Q: A lone tryptophan sits among the strands that form the site on this target, a WD40 repeat domain-containing protein from Actinomadura madurae. The binder is a nanobody, numbered sequentially rather than by an antibody scheme.

The target sequence is: MGPAPPPPGRRLRGHAAEIRAIAFSPSGRRLATAGLDRTVVVWDAARRSKWAVLTGHSDVVLGLDFSRDDRTLLSSGGDQTITAWDLDLRRAAATVSALR

The starting nanobody is: QVQLQESGGGLVQAGGSLRLSCAASGSLRRLNYMGWYRQAPGKEREQVAGIFIHDFPIYADSVKGRFTISRDNDTVYLQMNSLKPEDTAVYYCAAQEYRNSGGPKPYYYWGQGTQVTVSS

What are its mutants judged on?

A: Every verdict on binding comes from assessing the interface of a predicted structure, so structures and outcomes are both computed, not measured.

Q: What does His54Asp + Tyr59Lys + Gln96Ser do in the binder? His54 in CDR2 rests against target Arg71, Tyr59 has no steady contact, and Gln96 in CDR3 touches target Ala94 and hydrogen-bonds to the Thr95 backbone.

A: Predicted binding is reduced, and the start remains the running best. No reliable pose emerges, though serine may be too short to keep the backbone bond.

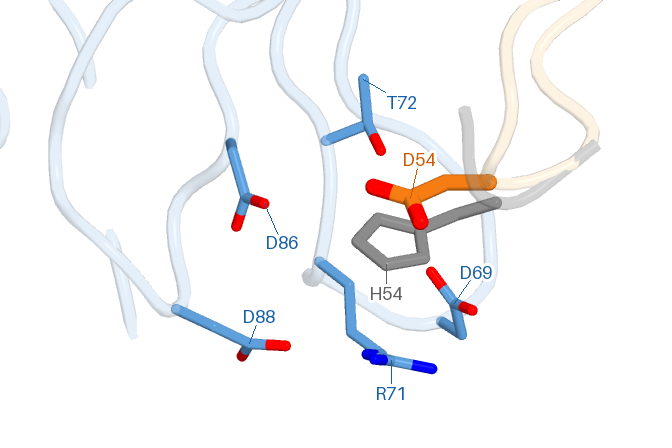
Binder His54Asp, with the old side chain gray, the new one orange, and target residues including Asp69, Arg71 and Thr72 blue. Each close-up shows one of several predicted models, with close polar atoms joined by dashes; the text follows the consensus of the predictions, so the two can differ.

Q: And Tyr33Arg + Tyr98Phe? Tyr33 in CDR1 lies on target Val96, while Tyr98 in CDR3 hydrogen-bonds to target Arg91.

A: The pair is predicted to be harmful, leaving the placement uncertain. Arginine may suit valine poorly, and phenylalanine lacks the bonding hydroxyl, so either could be responsible.

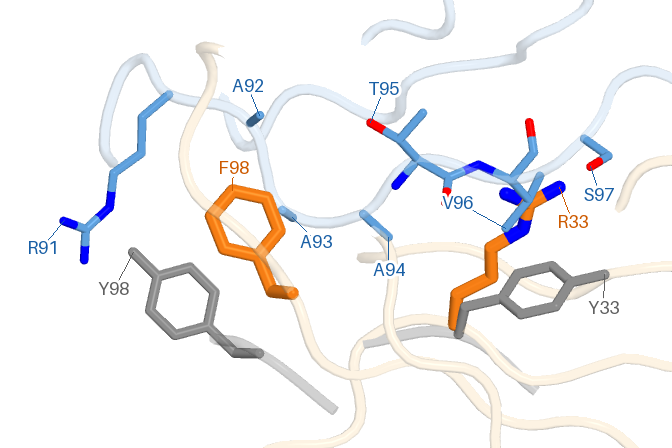
Binder Tyr33Arg and Tyr98Phe with target Arg91 through Ser97.

Q: What about Arg29Ser, at a CDR1 position with no steady target contact?

A: The modelled interface improves, making this the running best. Ser29 has no steady partner either. Elsewhere, binder Tyr98 now leans on target Arg91, and binder Ile53 loses its backbone hydrogen bond to target Thr72. These contacts do not clearly explain the gain.

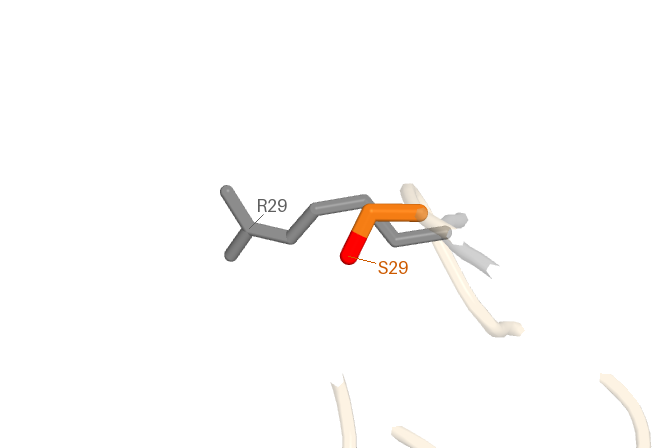
Binder Arg29Ser, with no target residue near enough to draw.

Q: With Ser29 kept, how does Phe56Leu + Gln96Lys + Pro104Lys fare? Phe56 in CDR2 nestles among target Asp65, Phe66, Ser67, Thr72 and Leu74. Gln96 meets target Ala94 and Thr95, and Pro104 in CDR3 has no regular partner.

A: It is predicted to destabilize the complex greatly, and no dependable pose appears. Leucine may cover less of that patch than a ring does, and lysine may disrupt the Thr95 bond.

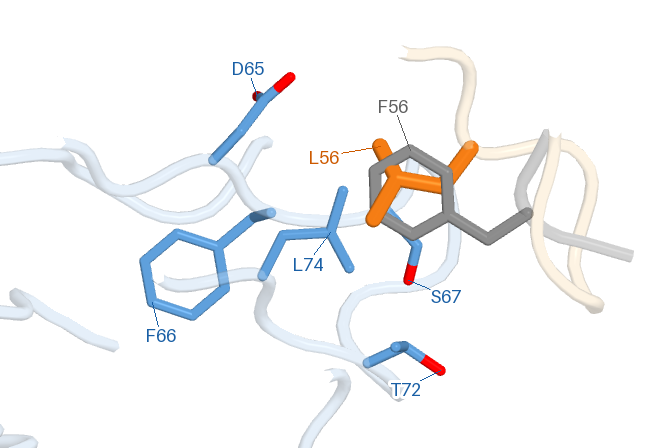
Binder Phe56Leu with target Asp65, Phe66, Ser67, Thr72 and Leu74.

Q: What of Phe52Lys + Phe56Asn + Tyr108Ile? Phe52 in CDR2 covers target Leu74, Ile82, Ala84, Ala94 and Val96, beside the Phe56 patch. Tyr108 in CDR3 touches target Val96 and bonds to the Ser97 backbone.

A: Predicted binding is sharply reduced, with no trustworthy arrangement. Replacing both phenylalanines with polar residues probably removes much nonpolar packing, and lysine's charge would be costly to bury.

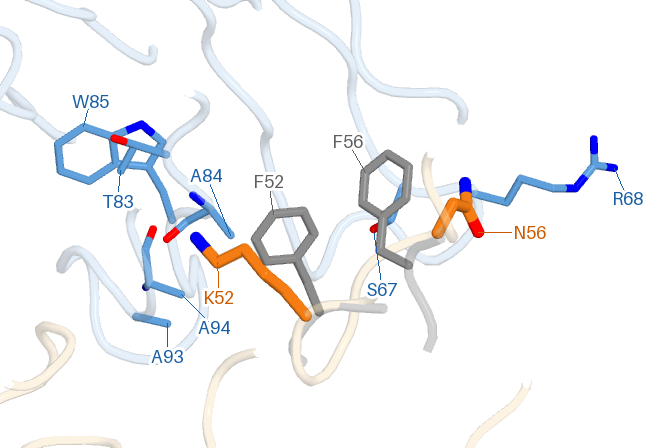
Binder Phe52Lys and Phe56Asn with target residues including Ser67, Ala84, Trp85 and Ala94.

Q: And Asn32Trp + Gln96Lys + Tyr108Met? Asn32 in CDR1 touches target Ala93 and bonds to its backbone, while the other two contact target Ala94 through Ser97.

A: The modelled interface deteriorates badly, and the pose is unresolved. Three hydrogen bonds to one strand are at risk together, and tryptophan may crowd Ala93.

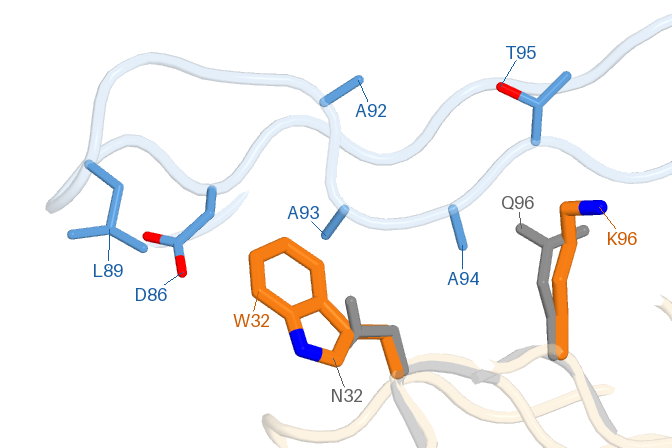
Binder Asn32Trp and Gln96Lys with target Asp86, Leu89 and Ala92 through Thr95.

Q: What happens with Phe56Gly + Tyr98Lys + Pro104Phe? Phe56 covers the patch around target Phe66, Tyr98 engages target Arg91, and Pro104 lacks a steady partner.

A: This is predicted to be very harmful, with no settled placement. Glycine presumably leaves the patch bare, and lysine could repel Arg91.

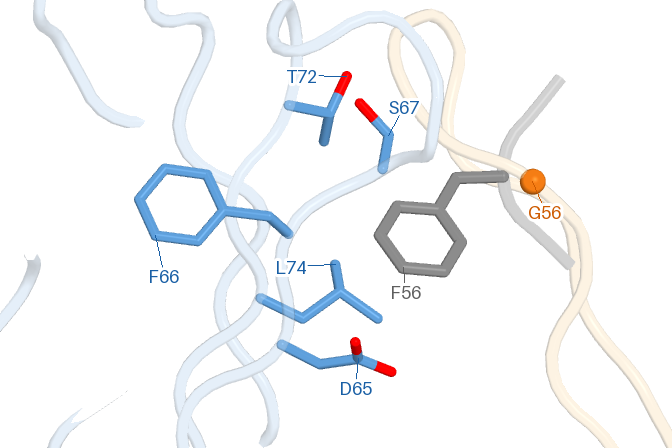
Binder Phe56Gly with target Asp65 through Ser67, Thr72 and Leu74.

Q: How about Leu28Ile + Asn32Asp + Tyr108Lys? Leu28 in CDR1 has no lasting contact, Asn32 bonds to target Ala93, and Tyr108 meets target Val96 and Ser97.

A: Predicted binding is improved, and all three changes join the running best. Asp32 touches Ala93 without the hydrogen bond, and Lys108 makes no steady contact. Binder Ile53 regains its bond to target Thr72, binder Ile58 meets target Leu99, and binder Asp61 pairs backbones with target Arg100. Binder Gln96 and Tyr98 lose their packing against target Ala94 and Arg91, respectively. The new contacts may outweigh the losses, but no single change can take the credit.

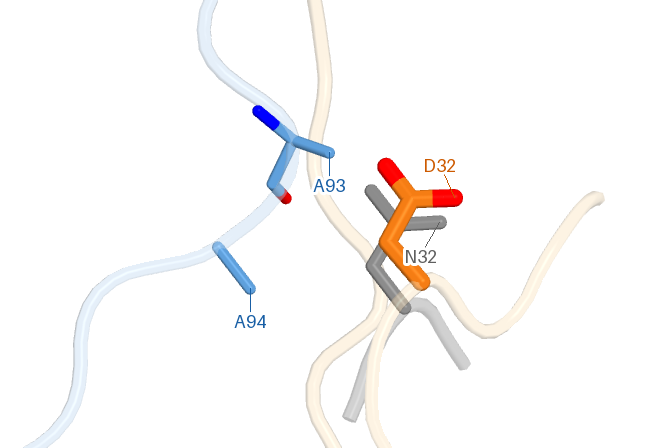
Binder Asn32Asp with target Ala93 and Ala94.

Q: What does Arg99Leu + Pro104Ile do? Neither CDR3 residue contacts the target consistently in the running best.

A: It is predicted to destabilize the complex severely, and no reliable pose remains. The old contacts do not explain this.

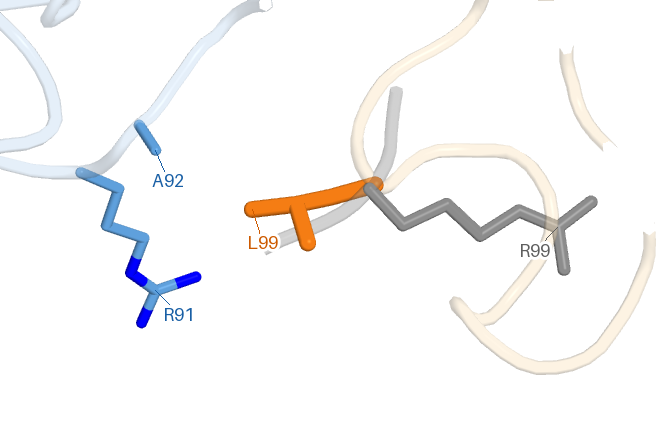
Binder Arg99Leu with target Arg91 and Ala92.

Q: And Asp32Arg + Ile53Leu + Tyr98Gly? Asp32 touches target Ala93. Ile53 bonds to target Thr72 and lies against Asp86 and Ala93, while Tyr98 now spans target Ala92 through Ala94.

A: Predicted binding is greatly reduced, with the placement unclear. Arginine may be too bulky beside Ala93, and glycine removes the ring covering the alanines.

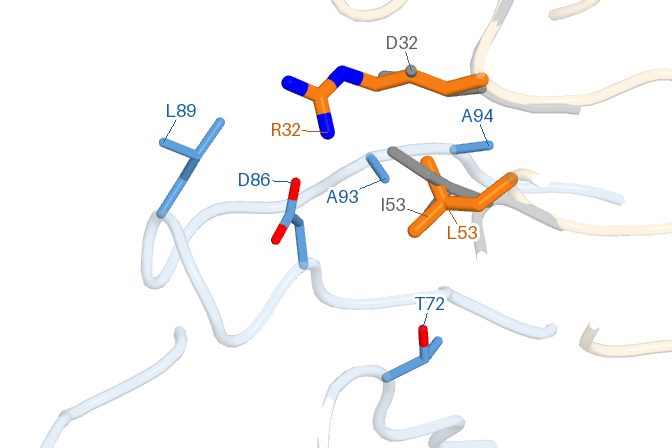
Binder Asp32Arg and Ile53Leu with target residues including Thr72, Asp86 and Ala93.

Q: What about Arg99Leu + Lys105Gly, both at CDR3 positions without steady target partners?

A: The pair is predicted to be highly harmful and yields no convincing pose. Arg99Leu is a suspect because it recurs, perhaps acting through loop shape or charge.

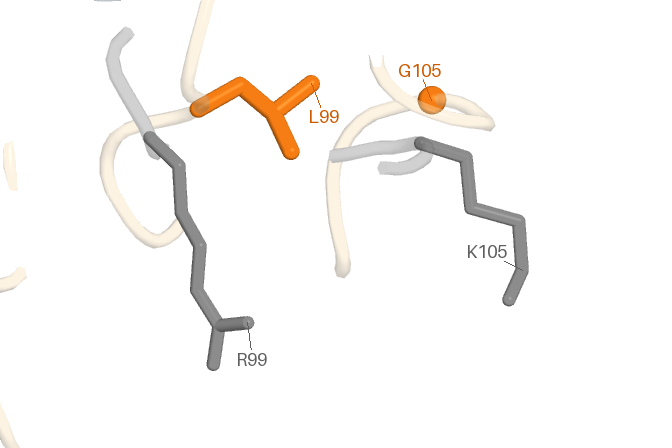
Binder Arg99Leu and Lys105Gly, with no target residue near enough to draw.

Q: How does Asp32Leu + His54Thr + Gln96His fare? Asp32 touches target Ala93, His54 now hydrogen-bonds to target Arg71 and Thr72, and Gln96 bonds to the backbone of target Thr95.

A: The modelled interface deteriorates steeply, leaving new contacts uncertain. Threonine and histidine may lack the reach or geometry to keep those bonds.

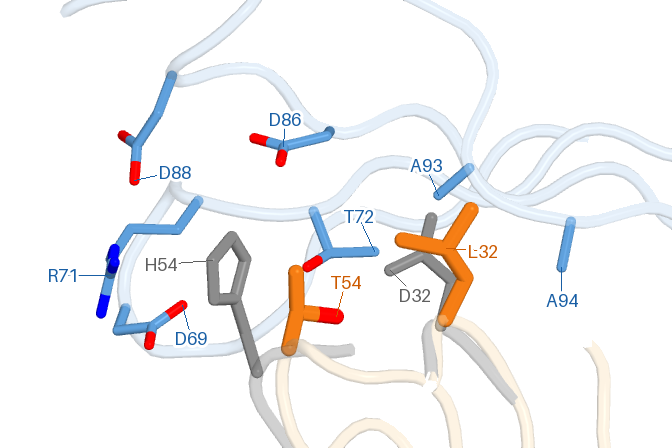
Binder His54Thr and Asp32Leu with target residues including Arg71, Thr72 and Ala93.

Q: And Asp32Gly + Pro104Ile? Asp32 rests on target Ala93, and Pro104 has no steady contact.

A: This mutant is predicted to be helpful and becomes the running best. Gly32 only grazes target Ala93 and Ala94, and Ile104 has no regular partner. Binder Tyr98 now touches and hydrogen-bonds to target Asp86, and binder Arg99 lies along target Ala92 through Ala94. Binder Asp61 and Asn100 release target Arg100 and Arg91, respectively. Glycine may make room for CDR3, though losing the proline could also reshape that loop.

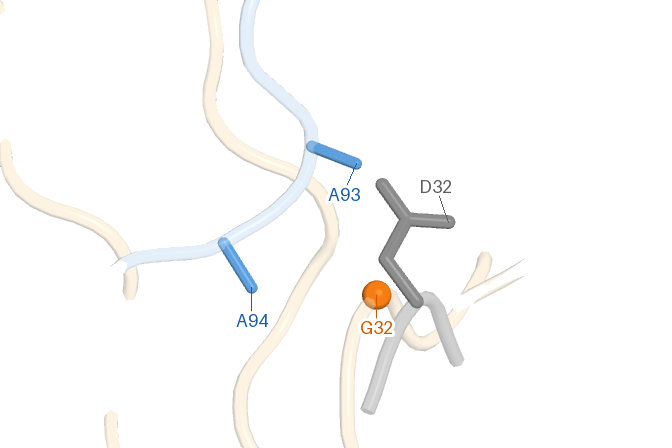
Binder Asp32Gly with target Ala93 and Ala94.

Q: What of Leu31Phe + Met34Val + Arg99Leu? The two CDR1 residues lack steady contacts. Arg99 covers the alanines, pairs backbones with target Ala93 and hydrogen-bonds to target Thr95.

A: Predicted binding is much reduced. The pose shifts, and none of the new residues holds a steady contact. Losing the arginine's hold on the strand is a plausible cause.

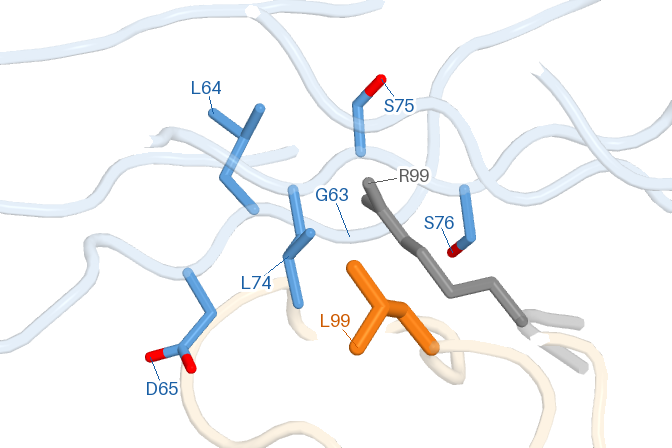
Binder Arg99Leu with target Gly63 through Asp65 and Leu74 through Ser76.

Q: And Gly32Asn + Phe56Leu + Tyr98Trp? Gly32 brushes target Ala93 and Ala94, Phe56 covers the patch around target Phe66, and Tyr98 meets target Asp86 and Ala93.

A: These are predicted to destabilize the complex strongly, with no clear pose. Larger residues at 32 and 98 may compete for space, while leucine may underfill the patch.

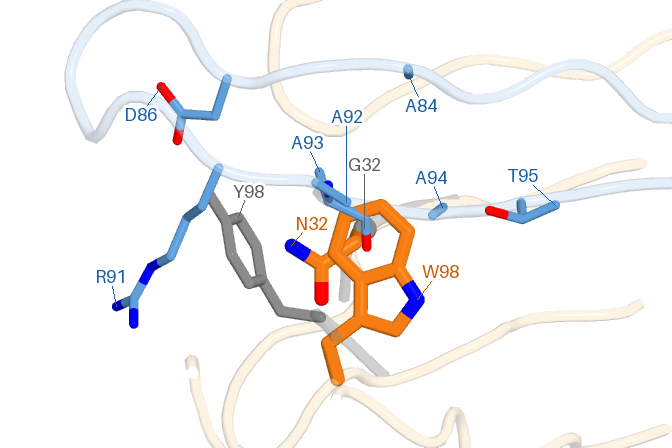
Binder Tyr98Trp and Gly32Asn with target Ala84, Asp86 and Arg91 through Thr95.

Q: What does Tyr98Leu + Arg99Leu do? Together these neighbours contact target Asp86 and Ala92 through Thr95.

A: The modelled interface deteriorates severely, and the binder cannot be placed reliably. Leucine side chains cannot hydrogen-bond, which probably matters beside Asp86 and Thr95.

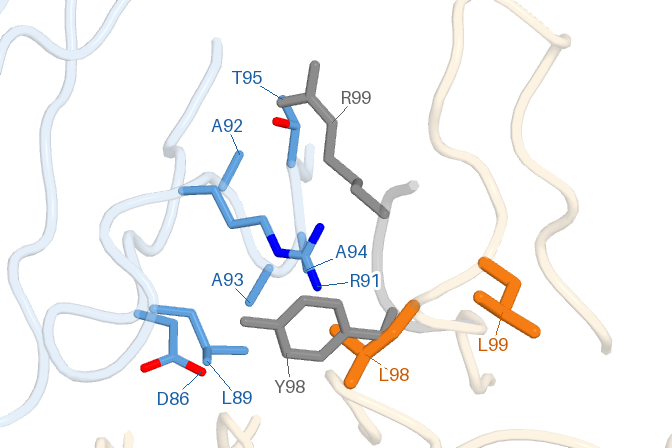
Binder Tyr98Leu and Arg99Leu with target Asp86, Leu89 and Arg91 through Thr95.

Q: How about Tyr98Leu + Lys105Gly? Tyr98 bonds to target Asp86 and touches Ala93, while Lys105 has no steady partner.

A: It is predicted to be very harmful. Leu98 keeps Ala93 but loses Asp86, and Gly105 makes no steady contact. Nonpolar packing alone seems insufficient at 98, although glycine could also loosen the loop.

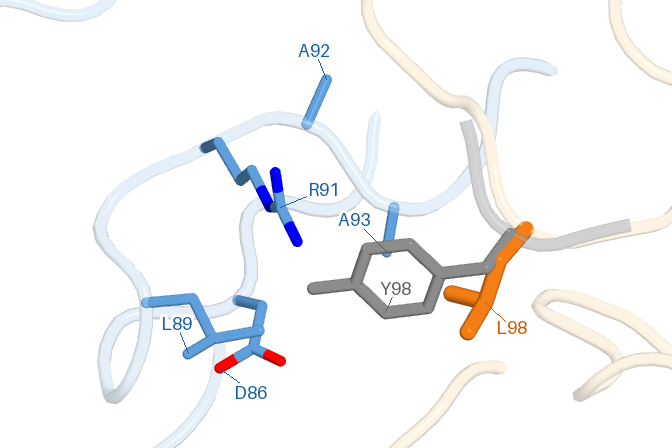
Binder Tyr98Leu with target Asp86, Leu89 and Arg91 through Ala93.

Q: And Tyr33Ser + Ile53Asn + His54Gln? Tyr33 covers target Val96, Ile53 meets target Thr72, Asp86 and Ala93, and His54 bonds to target Arg71 and Thr72.

A: Predicted binding is heavily reduced, without a dependable pose. Serine and asparagine probably sacrifice nonpolar packing, and glutamine may not reproduce the histidine's bonds.

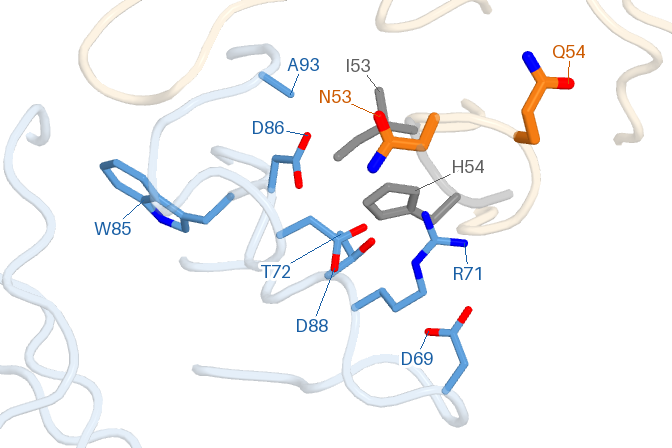
Binder Ile53Asn and His54Gln with target residues including Arg71, Thr72, Asp86 and Ala93.

Q: Which design is best overall?

A: The one carrying Leu28Ile + Arg29Ser + Asn32Gly + Pro104Ile + Tyr108Lys. Its predicted binding is greatly improved over the start, and its interface is modelled with confidence.

Its sequence is: QVQLQESGGGLVQAGGSLRLSCAASGSISRLGYMGWYRQAPGKEREQVAGIFIHDFPIYADSVKGRFTISRDNDTVYLQMNSLKPEDTAVYYCAAQEYRNSGGIKPYKYWGQGTQVTVSS

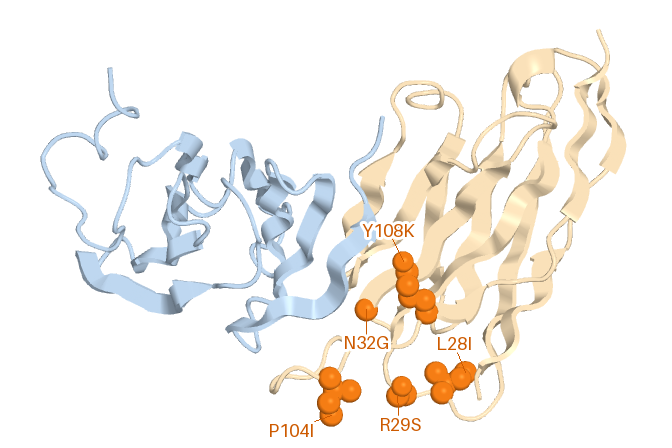
The whole final complex, with the target pale blue, the binder pale orange and side chains that differ from the start as orange spheres.

Q: What does this target want from a binder?

A: The predictions favor aromatic cover for its strands: binder Phe52 on the nonpolar patch around target Leu74 and Ile82, Phe56 beside target Phe66, and Tyr33 on target Val96. Binder Ile53 and Ile58 add packing against target Ala93 and Leu99, respectively.

Around these they favor polar partners: binder His54 for target Arg71 and Thr72, Gln96 and Arg99 for target Thr95, and framework Gln47 for the backbone of target Ser97. Target Asp86 takes a hydrogen bond from binder Tyr98 and a salt bridge from binder Arg30.

The predicted gains come from changes at or beyond the edge of the interface, with a small residue at binder position 32. The predictions disfavor mutants with bulk there, leucine at 99, or replacements of those aromatic residues, His54 or Gln96. Because those changes come in groups, each position's role remains an inference.